# Mutating a nanobody against the transcriptional activator HxlR

This site on HxlR, a bacterial helix-turn-helix transcriptional activator, poses a problem of mixed chemistry. Aromatic rings and leucines on its helices sit near a histidine and several charged side chains, so a binder has to cover greasy surface without stranding polar groups. The binder here is a 112-residue nanobody, numbered sequentially along its chain rather than by an antibody scheme.

Target sequence: MDKYCQLAQIGYQKFEKVVDILGGKWKLRILYFLGLHRVLRYSELKKLLTPITHKMLSMQLRELEHSGIIIRTEYPQVPPKVEYSISPKGKALMPIFEEMANWIVTYESENQ

Starting nanobody: EVQLVESGGGLVQAGGSLRLSCVASGITSNLDFMAWYRQPPGNERDWVATIHNDAEVYADSVKGRFTVSRDNAKNTLYLQMNSLEPEDTATYYCWDPLRNIWGQGTLVTVSS

This is the structural model for those sequences.
């Protein structure tokens, strides 16, 4: 079976796009906590992701929003409330994350 | 074998307080990432609170009334519930996200 043809068929540019959208230390961690909690405020994400800096968290959230993976919702109230949630596009990643977890169970299962 | 056992549930009048405990057995590390969920009668499990390292985050419905804490020496997670309302009636579960292990639950009934 020629499994390497599947990667060649995808092309490097699409693979690189996945890295650009989801890569780095923080983006998958952000998505994990948004998946668990459905909606979180900036300060709650900051606490959960310690020791992330404000600059880094702000940048990661802007990038995820730009890619359409999360939704930033601002409520016009006093004081202003800003919340983050996973978009339908972001939710489509959940089966992929499940397969990644299955891979970890398969190859990192030390108690079997 | 890792197990989570909740206790401290019961019948309480509105405005009252309860302290739930979740004892973890078979864990050799700290309870650095733990959560409380609740399942009201006839409804889905809803997130209540998460503790991750030194961060505590709460669902809006319980903020200011509930406090999560832990005692690593006793391998115990706590949920202090104050100013209880009938809407808090539910089976409360502790959850270890790292091991994906749930406790059996403890029933809290808040009467008007």
């Amino acid at each position: 079976m020629d499994k390497y043809c599947q990667l060649a068929q995808i092309g490097y540019q699409k693979f690189e796009k996945v890295v650009d959208i989801l890569g780095g230390k923080w983006k998958l961690r952000i998505l994990y906590f948004l998946g668990l909690h459905r909606v979180l405020r900036y300060s709650e994400l900051k606490k959960l992701l310690t020791p992330i800096t404000h600059k880094m968290l702000s940048m990661q959230l802007r990038e995820l929003e730009h890619s359409g993976i999360i939704i930033r919702t601002e409520y016009p109230q006093v004081p202003p409330k800003v919340e983050y949630s996973i978009s339908p596009k972001g939710k489509a990643l959940m089966p992929i994350f499940e397969e990644m977890a299955n891979w970890i169970v398969t190859y990192e299962s030390e108690n079997q | 074998e890792v197990q989570l056992v909740e206790s401290g549930g019961g019948l309480v009048q509105a405005g009252g307080s309860l302290r739930l405990s979740c004892v973890a057995s078979g864990i050799t590390s700290n309870l650095d990432f733990m959560a409380w969920y609740r399942q009201p009668p006839g409804n889905e499990r809803d997130w209540v609170a998460t503790i991750h390292n030194d961060a505590e985050v709460y669902a809006d419905s319980v903020k200011g009334r509930f406090t999560v804490s832990r005692d690593n020496a006793k391998n115990t997670l706590y949920l202090q519930m104050n100013s209880l309302e009938p809407e808090d009636t539910a089976t409360y579960y502790c959850w270890d996200p790292l091991r994906n292990i749930w406790g059996q639950g403890t029933l809290v009934t808040v009467s008007s």

All structures and binding effects below are computed, and none has been tested experimentally. Each round mutates the parent, meaning the best design so far.

## Round 1: Ala55Pro + Val57Ile

Ala55Pro + Val57Ile has a predicted consequence for complex formation: a loss. In the parent's CDR2, Ala55 rests against target Lys47, and Val57 against target Glu44 and Leu48. The variant has no reliable docked position. Proline may distort the loop, but the two mutations cannot be judged separately here.

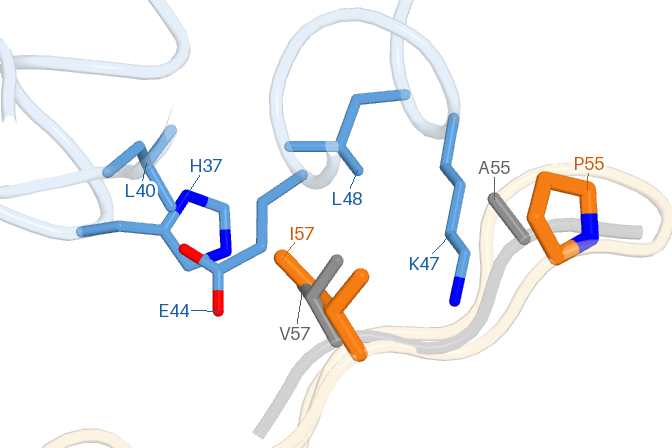
Val57Ile and Ala55Pro near target Glu44, Lys47 and Leu48, with old side chains gray, new ones orange and target residues blue. Each close-up shows one of several predicted models, with close polar atoms joined by dashes; the description keeps to bonds found in a majority of the models.

## Round 2: Thr28Ile + His52Ile

With Thr28Ile + His52Ile, modelled binding worsens. Thr28 in CDR1 has no lasting contact, whereas His52 in CDR2 hydrogen-bonds to the backbone of target Leu48. Isoleucine cannot make that bond and lacks histidine's flat ring, which may matter, though the variant's placement is too uncertain to tell.

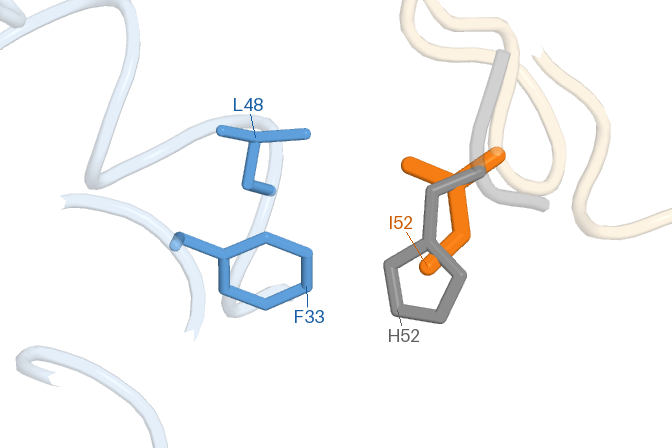
His52Ile beside target Phe33 and Leu48.

## Round 3: Thr50His + Tyr58Gln

Predicted affinity following Thr50His + Tyr58Gln turns out lower. Both positions are in CDR2: Thr50 sits against target His37 and hydrogen-bonds to it, while Tyr58 only grazes target Glu44. No convincing complex emerges. A histidine may be too bulky for the space threonine occupies.

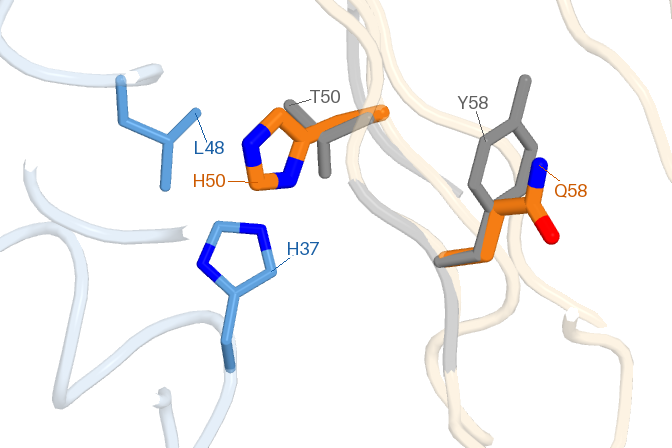
Thr50His and Tyr58Gln, overlaid on the parent's pose, with target His37 and Leu48.

## Round 4: Phe33Leu + His52Phe

In the Phe33Leu + His52Phe variant, modelled binding is about as strong as in the parent. The binder's Leu33, in CDR1, keeps its predecessor's contacts with target Tyr32 and Phe33. Phe52 gives up the backbone hydrogen bond but lies against target Phe33 and Leu48, and binder Pro97 picks up target Leu36. Nonpolar contact plausibly compensates for the lost bond. The starting design remains the parent.

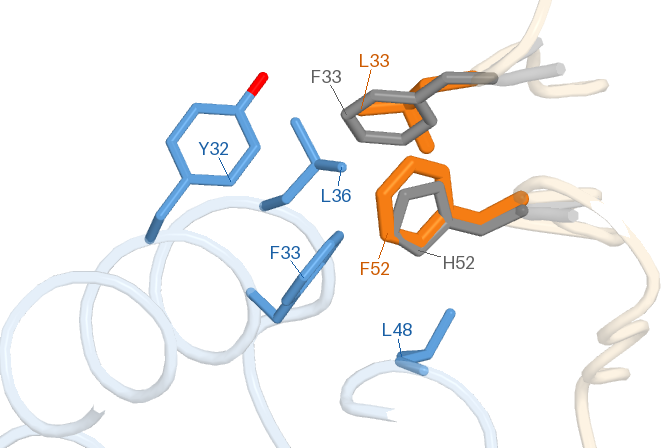
Phe33Leu and His52Phe with target Tyr32, Phe33, Leu36 and Leu48.

## Round 5: Pro97Asp

On this prediction, Pro97Asp would make binding stronger. Pro97 in CDR3 only brushes target Tyr32, whereas aspartate hydrogen-bonds to it, a natural pairing of carboxylate and phenol. The binder's Phe33 also gains contact with target Leu36. This is a lone mutation, so it earns the credit and is carried forward.

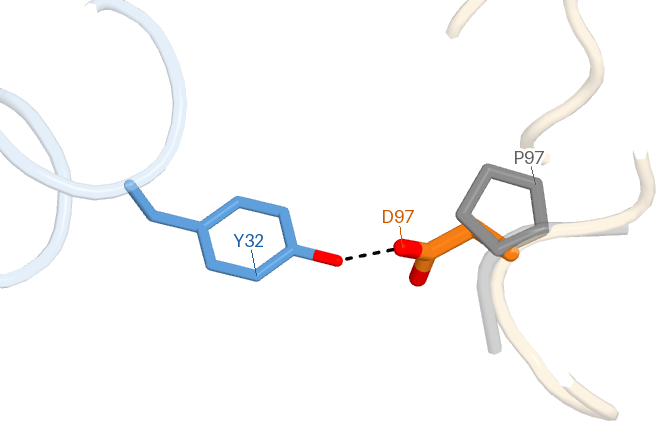
Pro97Asp next to target Tyr32.

## Round 6: Val57Pro + Asp97Glu

For Val57Pro + Asp97Glu, the computed result is a large loss of binding relative to the parent. Val57 covers target Glu44 and Leu48, and Asp97 bonds to target Tyr32. Proline removes a backbone NH and glutamate pushes the charge farther out. Either could hurt, and the model finds no dependable arrangement.

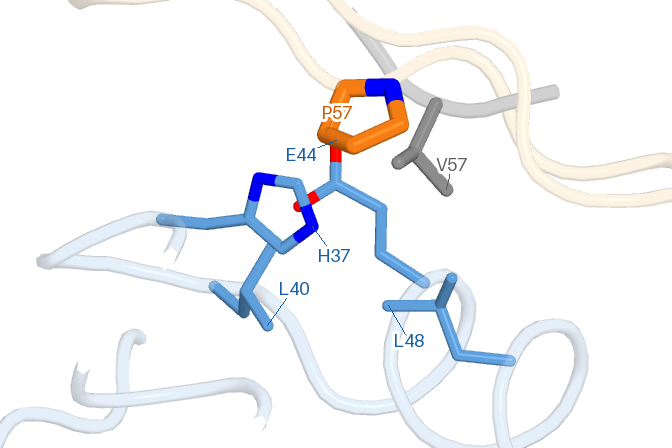
Val57Pro facing target His37, Leu40, Glu44 and Leu48.

## Round 7: Phe33Thr + Thr50Asn

Phe33Thr + Thr50Asn brings a large predicted loss in complex formation. The parent's Phe33 spans target Tyr32, Phe33 and Leu36, a patch threonine is probably too small and polar to cover. Asparagine can hydrogen-bond, but need not reproduce Thr50's fit against target His37. The variant does not dock convincingly.

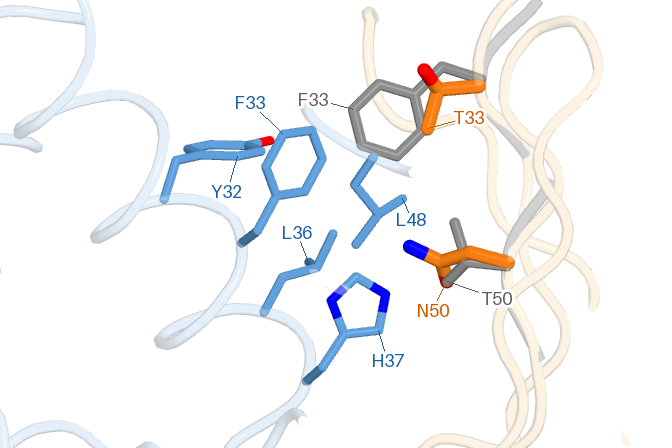
Phe33Thr and Thr50Asn, overlaid on the parent's pose, with target Tyr32, Phe33, Leu36 and His37.

## Round 8: Ala55Arg + Asp97Ser

With Ala55Arg + Asp97Ser, predicted binding worsens sharply. Arginine puts a long, positive side chain where alanine touches target Lys47, inviting crowding and repulsion. Serine may be too short to reach target Tyr32 as Asp97 does. Both ideas are inferences, since the variant has no trustworthy pose.

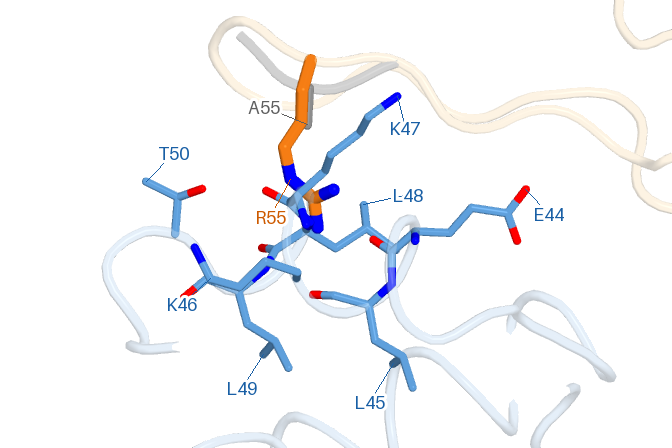
Ala55Arg, overlaid on the parent's pose, beside the target stretch from Glu44 to Thr50.

## Round 9: Thr28Ile + His52Ile

Predicted affinity following Thr28Ile + His52Ile, now on the Asp97 parent, turns out much lower. Again Thr28 has no stable contact to lose, His52 surrenders its bond to the backbone of target Leu48, and docking is unresolved. Since Phe52 is tolerated in round 4, the missing ring may matter as much as the missing bond.

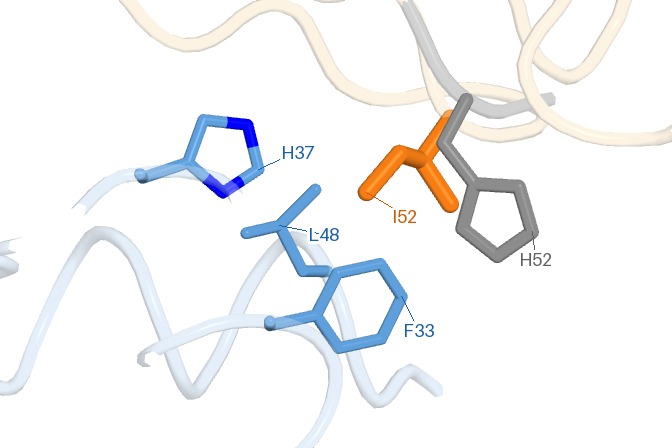
His52Ile, overlaid on the parent's pose, with target Phe33, His37 and Leu48.

## Round 10: Val57Ile + Leu98Asn

In the Val57Ile + Leu98Asn variant, modelled binding is much stronger than in the parent. Ile57 keeps valine's contacts with target Glu44 and Leu48 and also reaches target His37. Position 98 in CDR3 makes no consistent contact before or after. The framework gives something up: Tyr37 loses its hydrogen bond to the backbone of target Leu36, and Trp47 loses its bond to target His37 and its contact with target Leu40.

Better filling by isoleucine is a plausible explanation, and would point to Pro55 as the trouble in round 1, but an indirect contribution from Asn98 cannot be excluded. Both mutations enter the parent.

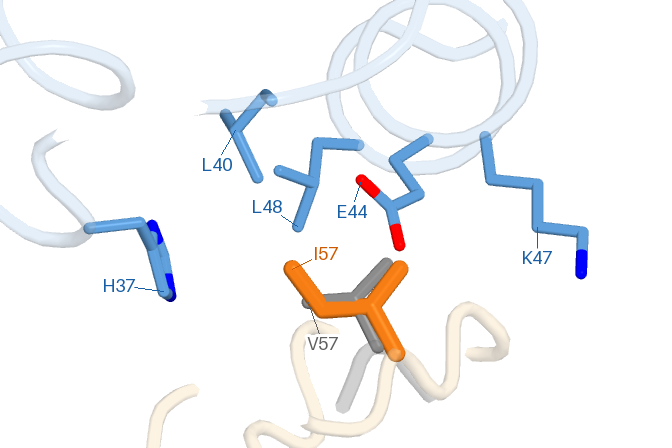
Val57Ile among target His37, Leu40, Glu44, Lys47 and Leu48.

## Round 11: Phe33Tyr + Thr50Ala

On this prediction, Phe33Tyr + Thr50Ala would make binding much weaker. Tyrosine adds a hydroxyl to the ring covering target Tyr32, Phe33 and Leu36, where it may lack a partner. Alanine removes the hydroxyl that bonds to target His37. With no credible complex, the blame stays undivided.

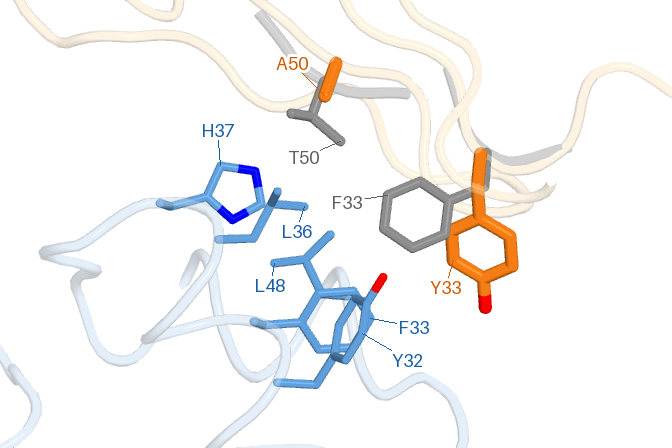
Phe33Tyr and Thr50Ala, overlaid on the parent's pose, with target Tyr32, Phe33, Leu36 and His37.

## Round 12: Ile57Pro + Tyr58Trp

For Ile57Pro + Tyr58Trp, computed binding falls far below the parent's. Proline replaces the side chain nestled among target His37, Glu44 and Leu48, while tryptophan enlarges one that hardly meets target Glu44. The variant cannot be placed reliably. As in round 6, proline at 57 is a suspect without being isolated.

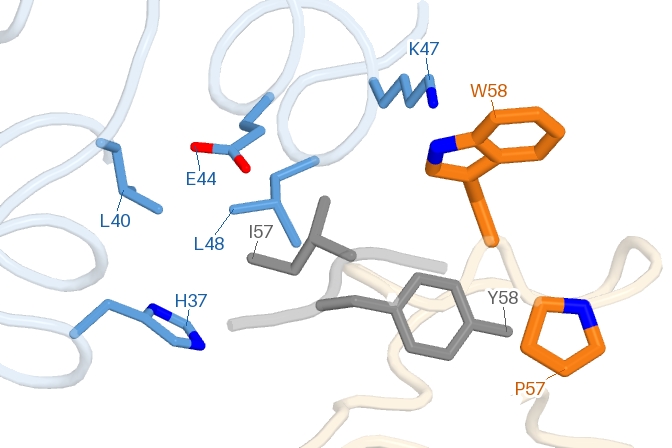
Ile57Pro and Tyr58Trp, overlaid on the parent's pose, near target His37, Glu44 and Leu48.

## Round 13: Phe33Trp + His52Ser

Phe33Trp + His52Ser means a large predicted loss in complex formation. In this parent, His52 leans on target Phe33 as well as bonding to the backbone of target Leu48. Serine probably falls short of both, and tryptophan may overfill the space by target Tyr32, Phe33 and Leu36. No clear binding mode emerges.

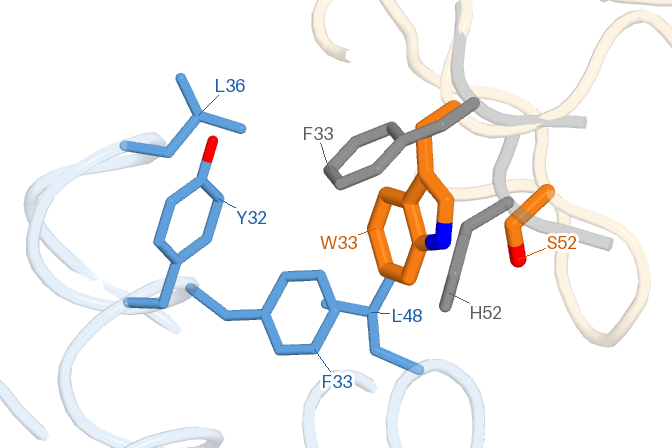
Phe33Trp and His52Ser, overlaid on the parent's pose, with target Tyr32, Phe33, Leu36 and Leu48.

## Round 14: Ile57Ala

With Ile57Ala alone, modelled binding worsens greatly. Trimming isoleucine to a methyl group removes most of the surface that meets target His37, Glu44 and Leu48, and the nanobody no longer docks reliably. This is the cleanest evidence that position 57 matters, most likely through its nonpolar bulk.

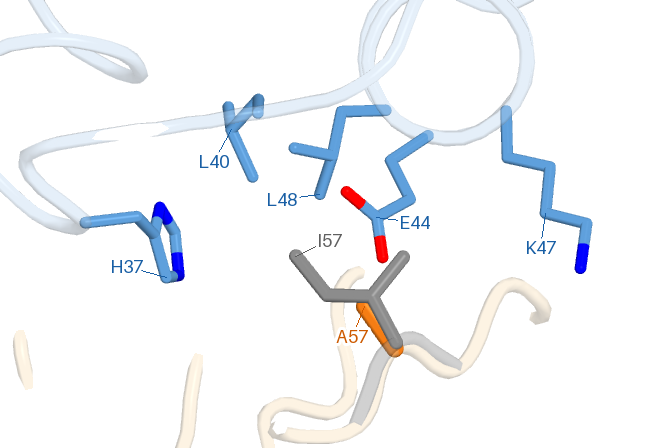
Ile57Ala, overlaid on the parent's pose, near target His37, Glu44 and Leu48.

## Round 15: Phe33Trp + Asp97Glu

Predicted affinity following Phe33Trp + Asp97Glu turns out far lower. Glu97 preserves both the hydrogen bond and the close contact that Asp97 has with target Tyr32, but Trp33 loses its hold on target Tyr32, Phe33 and Leu36. Binder His52 trades its backbone bond for simple contact with target Leu48, and framework Asp46 gains a salt bridge to target Arg38. The abandoned hydrophobic patch seems the likeliest cause, and the new ion pair does not make up the loss.

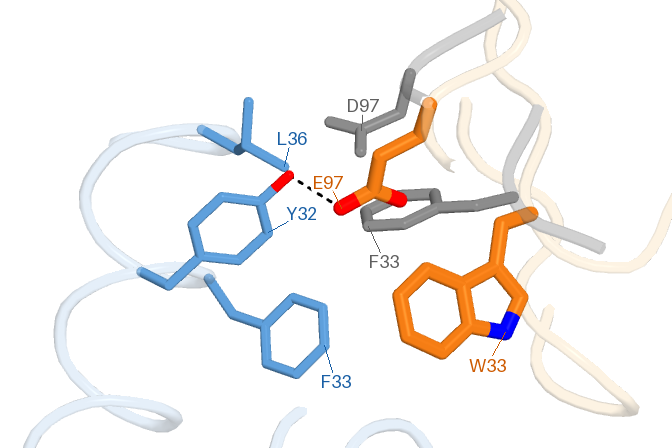
Asp97Glu and Phe33Trp with target Tyr32, Phe33 and Leu36.

## Round 16: Phe33Val + Ile57Leu

In the Phe33Val + Ile57Leu variant, predicted binding is much weaker than in the parent. Valine has less reach toward target Tyr32, Phe33 and Leu36 than phenylalanine or leucine. Leu57 matches isoleucine in size but branches farther out, which may fit poorly against target His37, Glu44 and Leu48. The docking is too uncertain to check either idea.

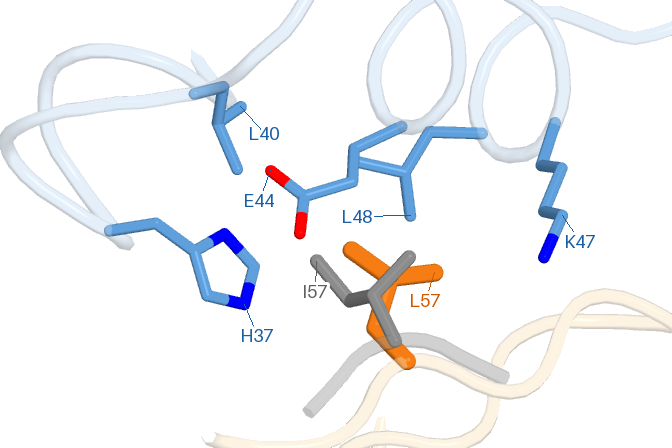
Ile57Leu near target His37, Glu44 and Leu48.

## Round 17: His52Ser + Asp97Gln

On this prediction, His52Ser + Asp97Gln would make binding far weaker. Ser52 loses histidine's backbone bond and its contact with target Phe33, merely skimming target Leu48. Gln97 loses the bond to target Tyr32 and only grazes target Tyr32, Phe33 and Leu36. The loosening spreads: binder Phe33 pulls away from target Tyr32 and Leu36, and binder Thr50 no longer presses against target His37.

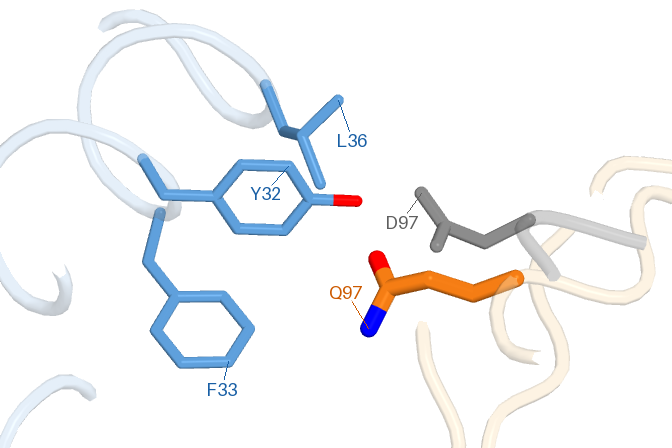
Asp97Gln near target Tyr32, Phe33 and Leu36.

## Round 18: Trp95Arg + Asp97Ile

For Trp95Arg + Asp97Ile, the computed result is a gain in binding over the parent. In CDR3, Trp95 lies on target Leu36, which Arg95 scarcely reaches. Ile97 forfeits the hydrogen bond to target Tyr32 but rests against both that residue and target Leu36. Isoleucine may take over tryptophan's job while sparing the cost of desolvating a carboxylate, although neither mutation is tested alone. Both are carried forward.

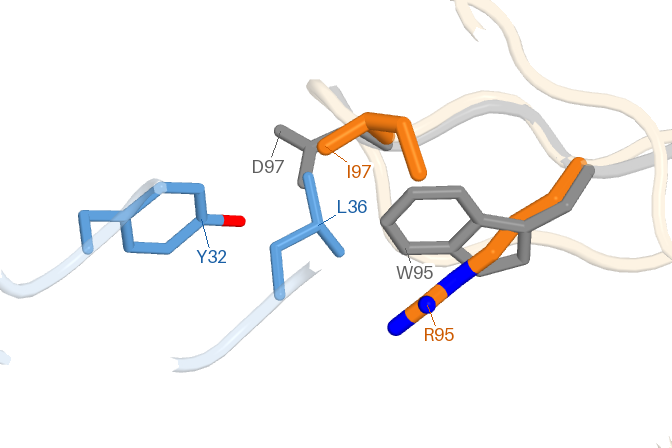
Asp97Ile and Trp95Arg with target Tyr32 and Leu36.

## Round 19: Ile27Lys + Ile97Val

Ile27Lys + Ile97Val makes essentially no predicted difference to complex formation. Position 27 in CDR1 has no persistent target contact with either side chain. Val97 covers target Tyr32 and Leu36 as isoleucine does, suggesting that the smaller branched residue suffices. The parent is retained.

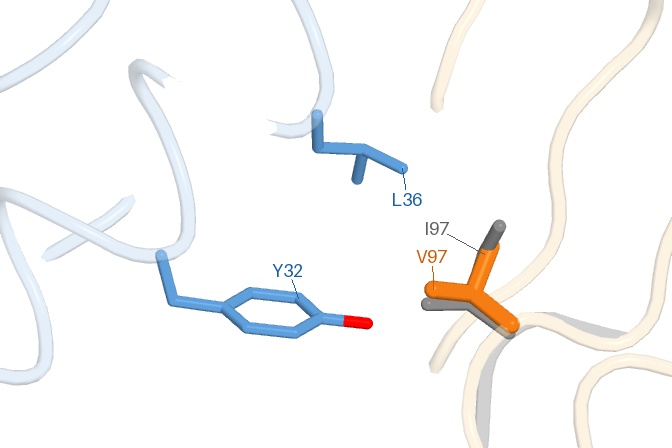
Ile97Val against target Tyr32 and Leu36.

## What this target wants from a binder

The best design is the one from round 18, which differs from the start by Val57Ile + Trp95Arg + Pro97Ile + Leu98Asn. Its predicted binding is far better than the starting design's, though its modelled interface is only moderately confident.

Final nanobody: EVQLVESGGGLVQAGGSLRLSCVASGITSNLDFMAWYRQPPGNERDWVATIHNDAEIYADSVKGRFTVSRDNAKNTLYLQMNSLEPEDTATYYCRDINRNIWGQGTLVTVSS

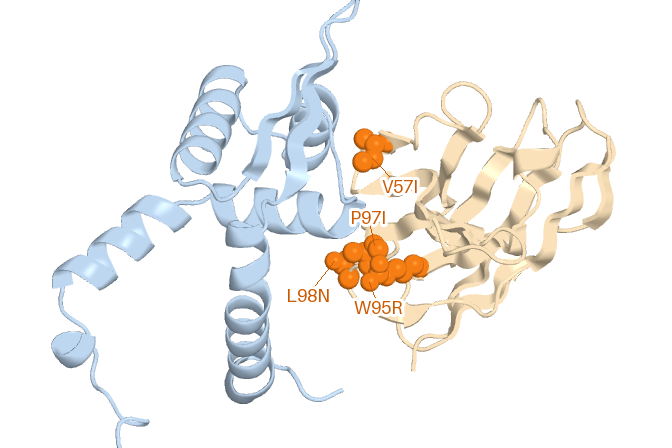
The whole final complex, with the target pale blue, the binder pale orange and the side chains that differ from the start as orange spheres.

The predictions favor nonpolar cover over target Tyr32, Phe33 and Leu36. Binder position 33 supplies it with phenylalanine, or with leucine when paired with Phe52. At binder position 97, aspartate improves on proline, but the best designs use isoleucine or valine alongside Arg95, so a hydrogen bond there appears optional.

Around target His37 and Leu48, the models favor isoleucine at binder position 57, threonine at 50 and a flat ring at 52, with Ala55 kept small beside target Lys47. The framework completes the interface: Trp47 rests on target His37, Asp60 pairs with target Arg41, and Lys63 pairs with target Glu44 despite lying near that arginine. These framework positions are never mutated, so their importance is untested.

The clearest thing to avoid is shrinking binder position 57 to alanine. Proline at 55 or 57, leucine at 57, arginine at 55, serine or isoleucine at 52, replacements for Thr50, and threonine, valine, tyrosine or tryptophan at 33 all accompany predicted losses, as do glutamate, glutamine and serine at 97. Those results come from paired mutations, so treat them as warnings about each residue and not as proof.